# Designing a minibinder against an Spx/MgsR family regulator

The target is an Spx/MgsR family RNA polymerase-binding regulatory protein from Alphaproteobacteria.

Target sequence: MLKMFGLKKCSTCQKAMGYLDEKRKAYHFSDVKEDELSKDQVAKWSKALGGWEKMINRAGYTWRGLPKAETENLTEAKAVTLALKNPSLIRRPLIEHKDGSVTVGFSEKVRGFIG

Starting minibinder: SNLSLEERLEALKEEYREELGDLFEEAIRAYKAMEPDRQDDMEDFVDEIEEAAKNGDKKAVEKLVKEFIEVAKELQ

Predicted complex (target, then binder):
Amino acid sequence: MLKMFGLKKCSTCQKAMGYLDEKRKAYHFSDVKEDELSKDQVAKWSKALGGWEKMINRAGYTWRGLPKAETENLTEAKAVTLALKNPSLIRRPLIEHKDGSVTVGFSEKVRGFIG
Amino acid sequence: SNLSLEERLEALKEEYREELGDLFEEAIRAYKAMEPDRQDDMEDFVDEIEEAAKNGDKKAVEKLVKEFIEVAKELQ
């Protein structure tokens, strides 16, 4: 079963859910601010994506509002901790695919991956 | 929303055409130059610009659009 993570009010997440509904693909949606994320889960996502830089949204106001000390010289462990404190930093929608792979966003490439 | 992020930026440009039109044109250009995989990351920024516009806070709109441009160029 496909698992999608994001924010209920995020328009990209709503577009992704609408696409899956139209394609009749089964999925479960979790809101990262309402549902508790585990450290192990976030660490697994980061690894699957190829590093924290692929998981963390550095374009958003949450990242830009953080103290420089918190965002400079990130390691994987520090980035996972930061994402747990600030779930909106996780790029969305984050999708755990049936084959265990992970994607972020809902570009044409992600839609093609889903089929 | 039914509008793409680019369409939402175009609508904001029309709303602010006389005062911030050139700035929004730069923002749209920078956004379109981003990789498709990164463009969705800008949604929170567009949301915040729209909220500032809804509140009639033109100074906030201008500040946020300048920051939007900086981020879009940095992440190209």

All structures and binding effects described here come from computation rather than experiment.

## Candidate 1

Changing the binder from R to T at position 8 is predicted to be neutral. In the first helix, R8 only grazes target S11, and T8 makes no lasting contact, so there seems little to lose. The starting design remains the incumbent, the best design so far, on which each candidate is built.

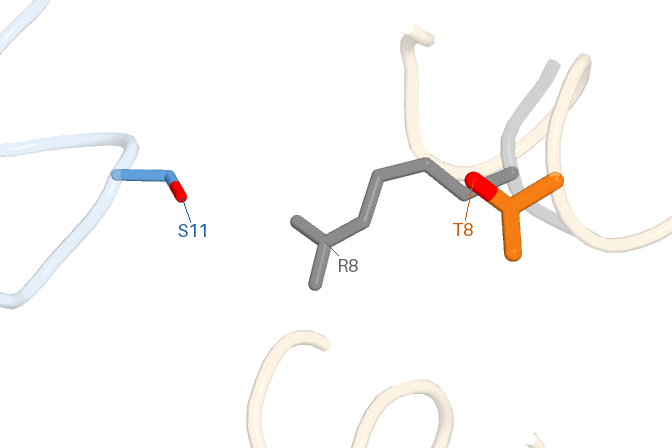
R to T at binder position 8 near target S11, with the old side chain gray, the new one orange and target residues blue. Only one of the repeated predictions is pictured each time, with dashes for its possible hydrogen bonds; the text follows the consensus of the predictions, so the two can differ.

## Candidate 2

Two changes, E to S at position 43 and V to L at position 71, are together predicted to be deleterious. Binder E43, in the second helix, rests against target C10 and S11 and hydrogen bonds to S11 and T12, including their backbone. The shorter serine keeps none of this. In the third helix, L71 touches target R58 and A59, where valine touched A59 and R64. Losing the glutamate is the likelier cause, though the changes are not separated.

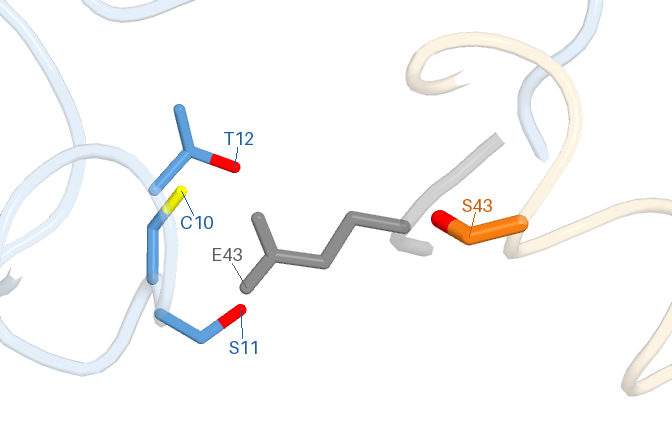
E to S at binder position 43, with target C10, S11 and T12.

## Candidate 3

Combining D to A at position 41 with E to Q at position 43 is predicted to be severely harmful. The incumbent's D41 lies against target N57 and R91, forming a salt bridge with the arginine. The candidate has no reliable docked structure, perhaps because two interface carboxylates vanish at once.

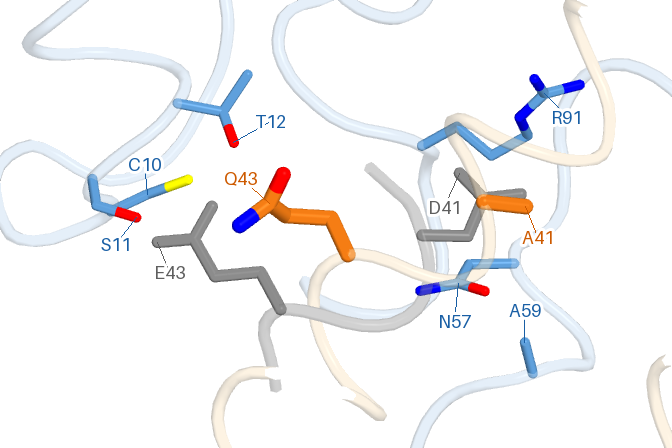
D to A at binder position 41 and E to Q at 43, with target C10, S11, T12, N57 and R91.

## Candidate 4

D to L at position 40 is predicted to be harmful. Binder D40 touches target T12 and hydrogen bonds to the backbone of F106. Leucine is similar in shape but cannot make that bond with its side chain, which may explain why the binding mode becomes uncertain.

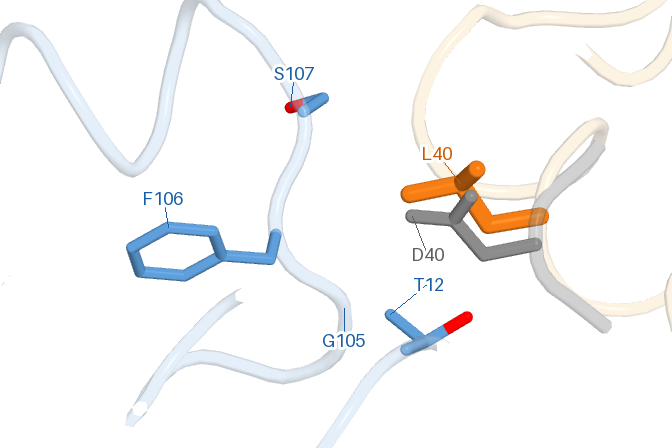
D to L at binder position 40, with target T12, G105, F106 and S107.

## Candidate 5

The pairing of R to K at position 38 and D to Q at position 41 is predicted to be deleterious. Binder R38 sits near the like charges of target R58 and R91. Lysine keeps that positive charge, while glutamine gives up the charge that paired D41 with target R91. No dependable complex emerges, so this explanation rests on the old contacts.

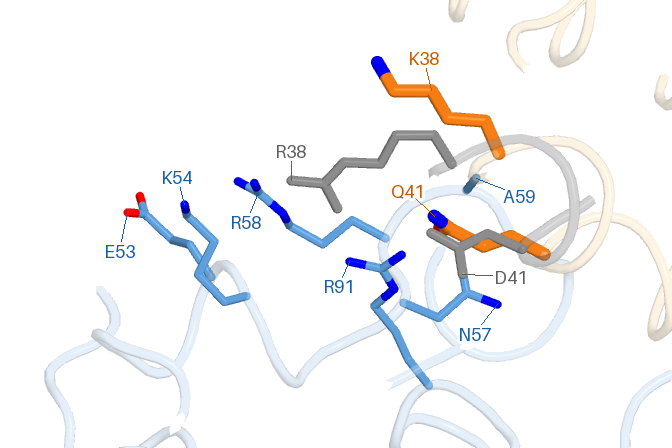
R to K at binder position 38 and D to Q at 41, with target N57, R58 and R91.

## Candidate 6

E to K at position 51 and E to Q at position 67 are jointly predicted to be beneficial. Neither residue at 51 holds a target contact, but Q67, in the third helix, settles against target R64, which E67 only brushed. Binder D44 trades its salt bridge with target R92 for contact with G60 and hydrogen bonds to the Y61 and T62 backbone, while binder D37 loses its bond to target S107. The closer fit may account for the gain, though neither change can be credited alone. This candidate becomes the incumbent.

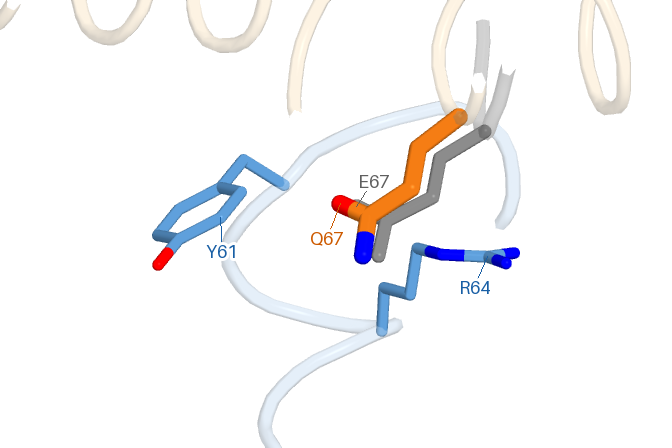
E to Q at binder position 67, with target Y61 and R64.

## Candidate 7

With E to I at position 43 and D to E at position 44, the effect is predicted to be harmful. Isoleucine barely reaches target S11 and T12 and cannot replace the glutamate's hydrogen bonds. Binder E44 keeps the bond to target Y61 and forms a salt bridge with R92, but loses the packing against G60 and Y61 and the bonds to T62. The salt bridge apparently does not compensate.

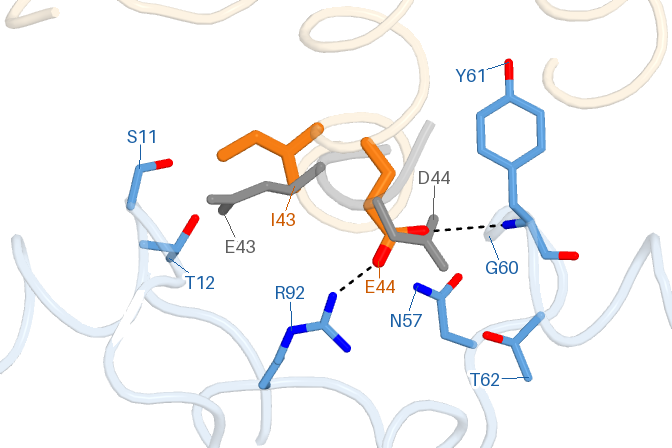
E to I at binder position 43 and D to E at 44, with target S11, T12, Y61, T62 and R92.

## Candidate 8

F to K at position 45 is predicted to be deleterious. The ring of binder F45, in the second helix, lies against target G60, Y61 and R64. Lysine gives up that packing and brings a positive charge close to R64, suggesting that this spot suits a nonpolar side chain.

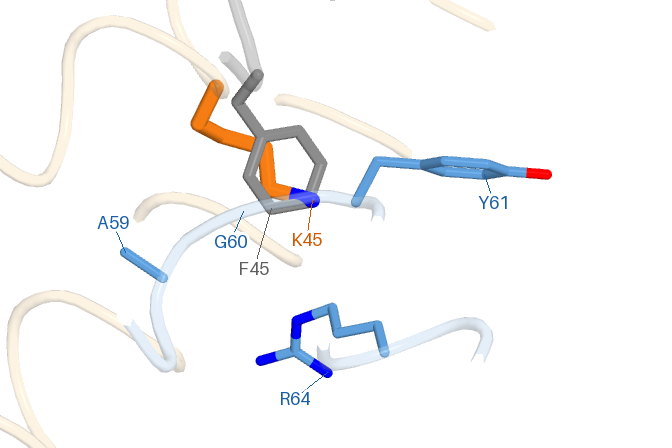
F to K at binder position 45, with target G60, Y61 and R64.

## Candidate 9

M to F at position 42, together with F to M at position 45, is predicted to be highly beneficial. Binder F42 covers target A59 as methionine did, and M45 retains the contact with R64 but not G60 or Y61. Elsewhere, the backbone of binder L3 bonds to target K15, and binder D40 gains contact with G105, while binder D44 releases target T62. Moving the aromatic bulk may seat the helix better, but the contacts do not explain so large a gain. Both changes pass into the new incumbent.

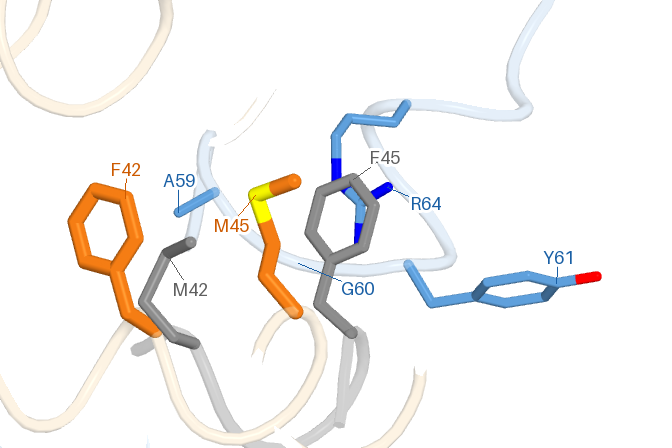
M to F at binder position 42 and F to M at 45, with target A59, G60, Y61 and R64.

## Candidate 10

On its own, D to L at position 44 is predicted to be strongly deleterious. In the incumbent, D44 fits against target G60 and Y61, bonds to the Y61 backbone and again pairs with R92. Leucine offers neither charge nor a hydrogen bond acceptor, a likely reason the binder no longer docks convincingly.

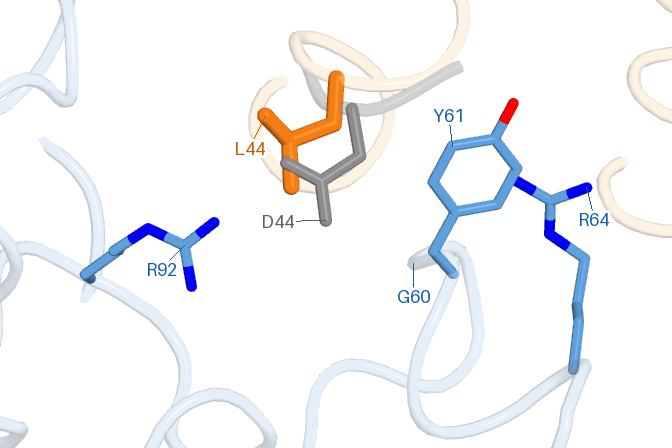
D to L at binder position 44, with target G60, Y61 and R92.

## Candidate 11

L to Q at position 3 plus D to K at position 40 is predicted to be very harmful. Binder Q3, in a loop, loses the backbone bond to target K15. Binder K40 abandons target T12, G105 and F106 and sits near the like charge of K15. Neighboring D41 and E43 lose contacts too. Charge reversal is a plausible cause, although position 3 may contribute.

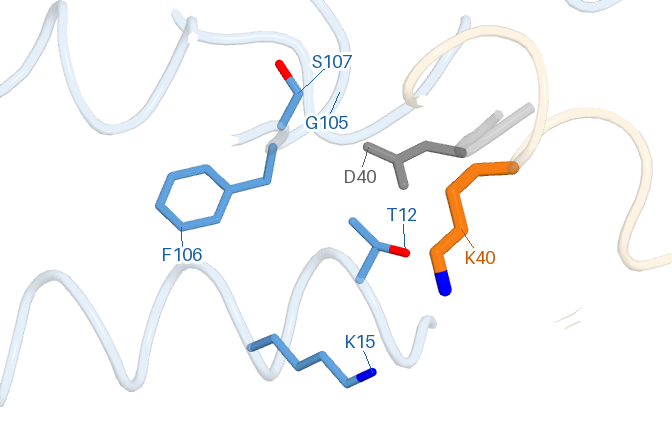
D to K at binder position 40, with target T12, K15, G105 and F106.

## Candidate 12

D to N at position 41 and E to D at position 43 are predicted to be strongly deleterious as a pair. Asparagine removes the charge facing target R91, and aspartate shortens the reach toward target S11 and T12. Both changes are conservative, yet no trustworthy complex results, suggesting that charge, length or both matter here.

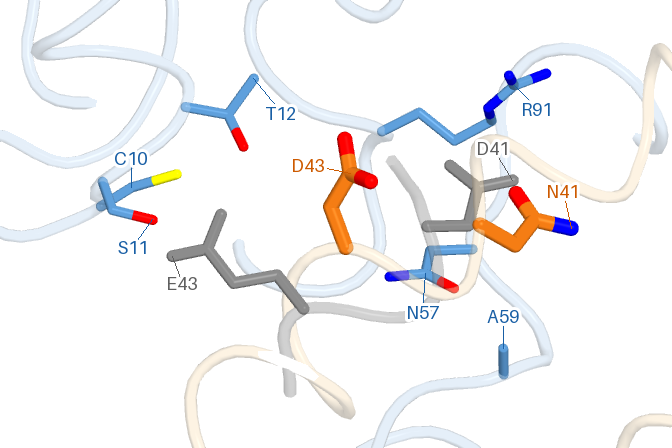
D to N at binder position 41 and E to D at 43, with target S11, T12, N57 and R91.

## Candidate 13

Making D to G at position 41 alongside M to I at position 45 is predicted to be severely harmful. Glycine removes the side chain that met target N57 and R91 and tends to destabilize helices. Isoleucine, branched near the backbone, may fit target R64 less well than methionine. With the binder's placement unresolved, either could be responsible.

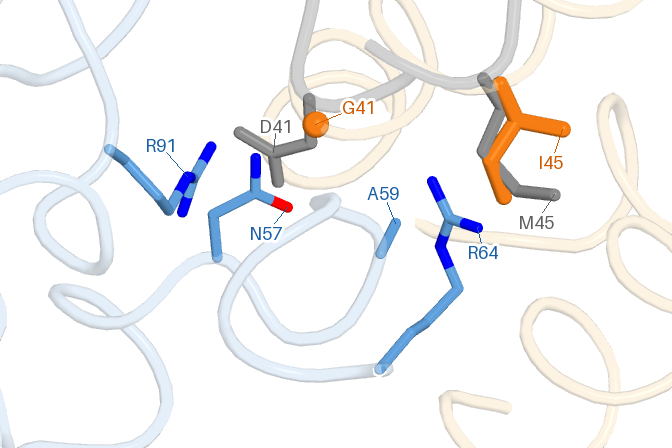
D to G at binder position 41 and M to I at 45, with target N57, R64 and R91.

## Candidate 14

R to K at position 8 with D to E at position 40 is predicted to be harmful. Binder K8 drops the faint contact with target S11. Binder E40 bonds to the backbone of target F106 and S107 but leaves T12, while binder E43 loses its hold on target C10 and the T12 backbone, and binder L3 releases target K15. Since position 8 tolerated threonine, the extra length at 40 is the likelier problem.

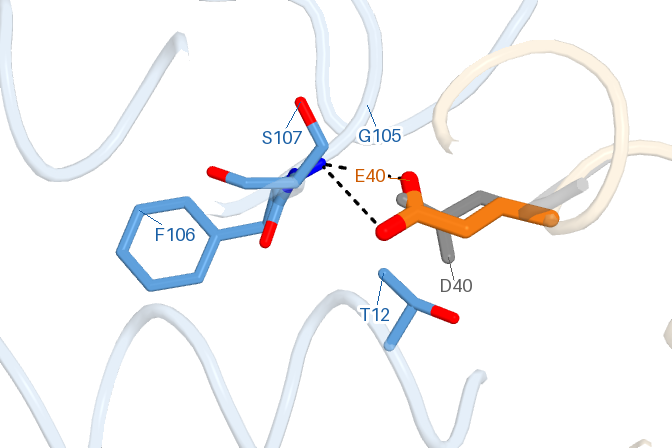
D to E at binder position 40, with target T12, G105, F106 and S107.

## Candidate 15

The single change M to L at position 45 is predicted to be helpful. Leucine lies against target R64 as methionine did, and binder Q67 now both touches and hydrogen bonds to that arginine. The less flexible, helix-friendly leucine may help position R64 for this pairing. The candidate takes over as incumbent.

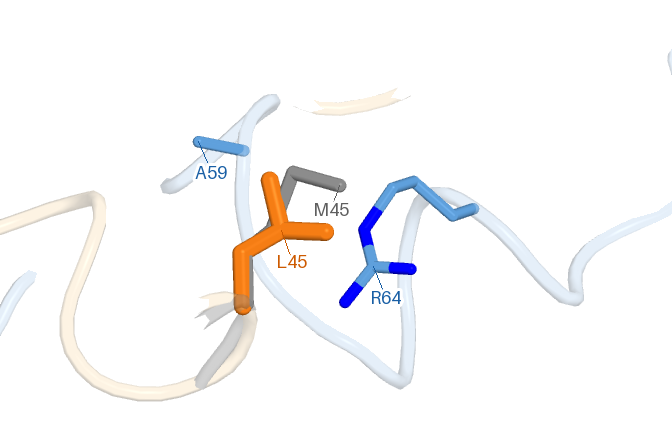
M to L at binder position 45, with target A59 and R64.

## Candidate 16

D to E at position 44 and Q to E at position 67 are together predicted to be deleterious. Binder E67 swaps a hydrogen bond for a salt bridge with target R64. Binder E44 keeps its links to the target's Y61 backbone and R92 but no longer nestles against G60 and Y61, and binder E43 loses contacts with target C10 and S11. As in candidate 7, the longer acid at 44 may fit poorly, though it is never tested alone.

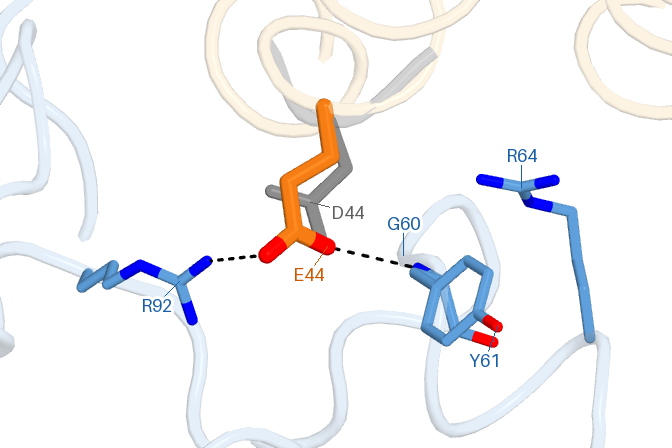
D to E at binder position 44, with target G60, Y61 and R92.

## What the predictions favor

The best design is candidate 15, which carries F42, L45, K51 and Q67. It has a confidently modelled interface and is predicted to be a large improvement on the start.

Final minibinder: SNLSLEERLEALKEEYREELGDLFEEAIRAYKAMEPDRQDDFEDLVDEIEKAAKNGDKKAVEKLVKQFIEVAKELQ

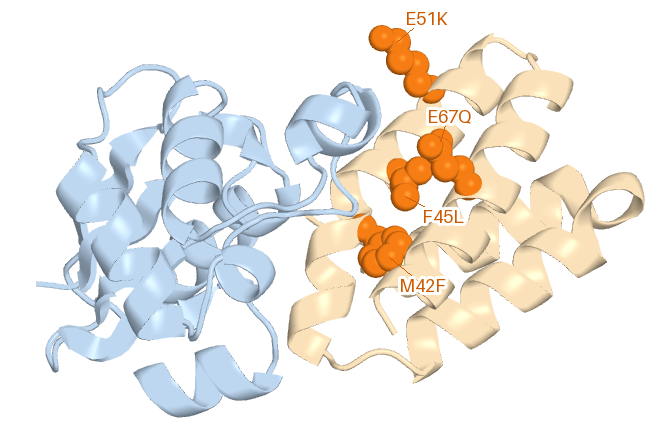
The final complex, with the target pale blue, the binder pale orange and side chains that differ from the start as orange spheres.

The predictions favor an acidic cluster on the binder's second helix: D40 at the target's F106 backbone, D41 at R91, E43 at S11 and T12, and D44 at Y61 and R92. Every candidate that alters one of these fares worse, even with charge preserved, although only positions 40 and 44 are changed alone.

Beside this cluster, the models favor nonpolar side chains, with binder F42, V71 and L75 covering target A59. Against target R64, leucine outperforms methionine at binder position 45, and the neutral Q67 supplies a hydrogen bond. Binder position 8 appears to contribute little.

The predictions argue against leucine at binder positions 40 and 44, lysine facing target K15 or R64, and resizing the acids. An added salt bridge is no assurance of improvement when the surrounding fit is lost.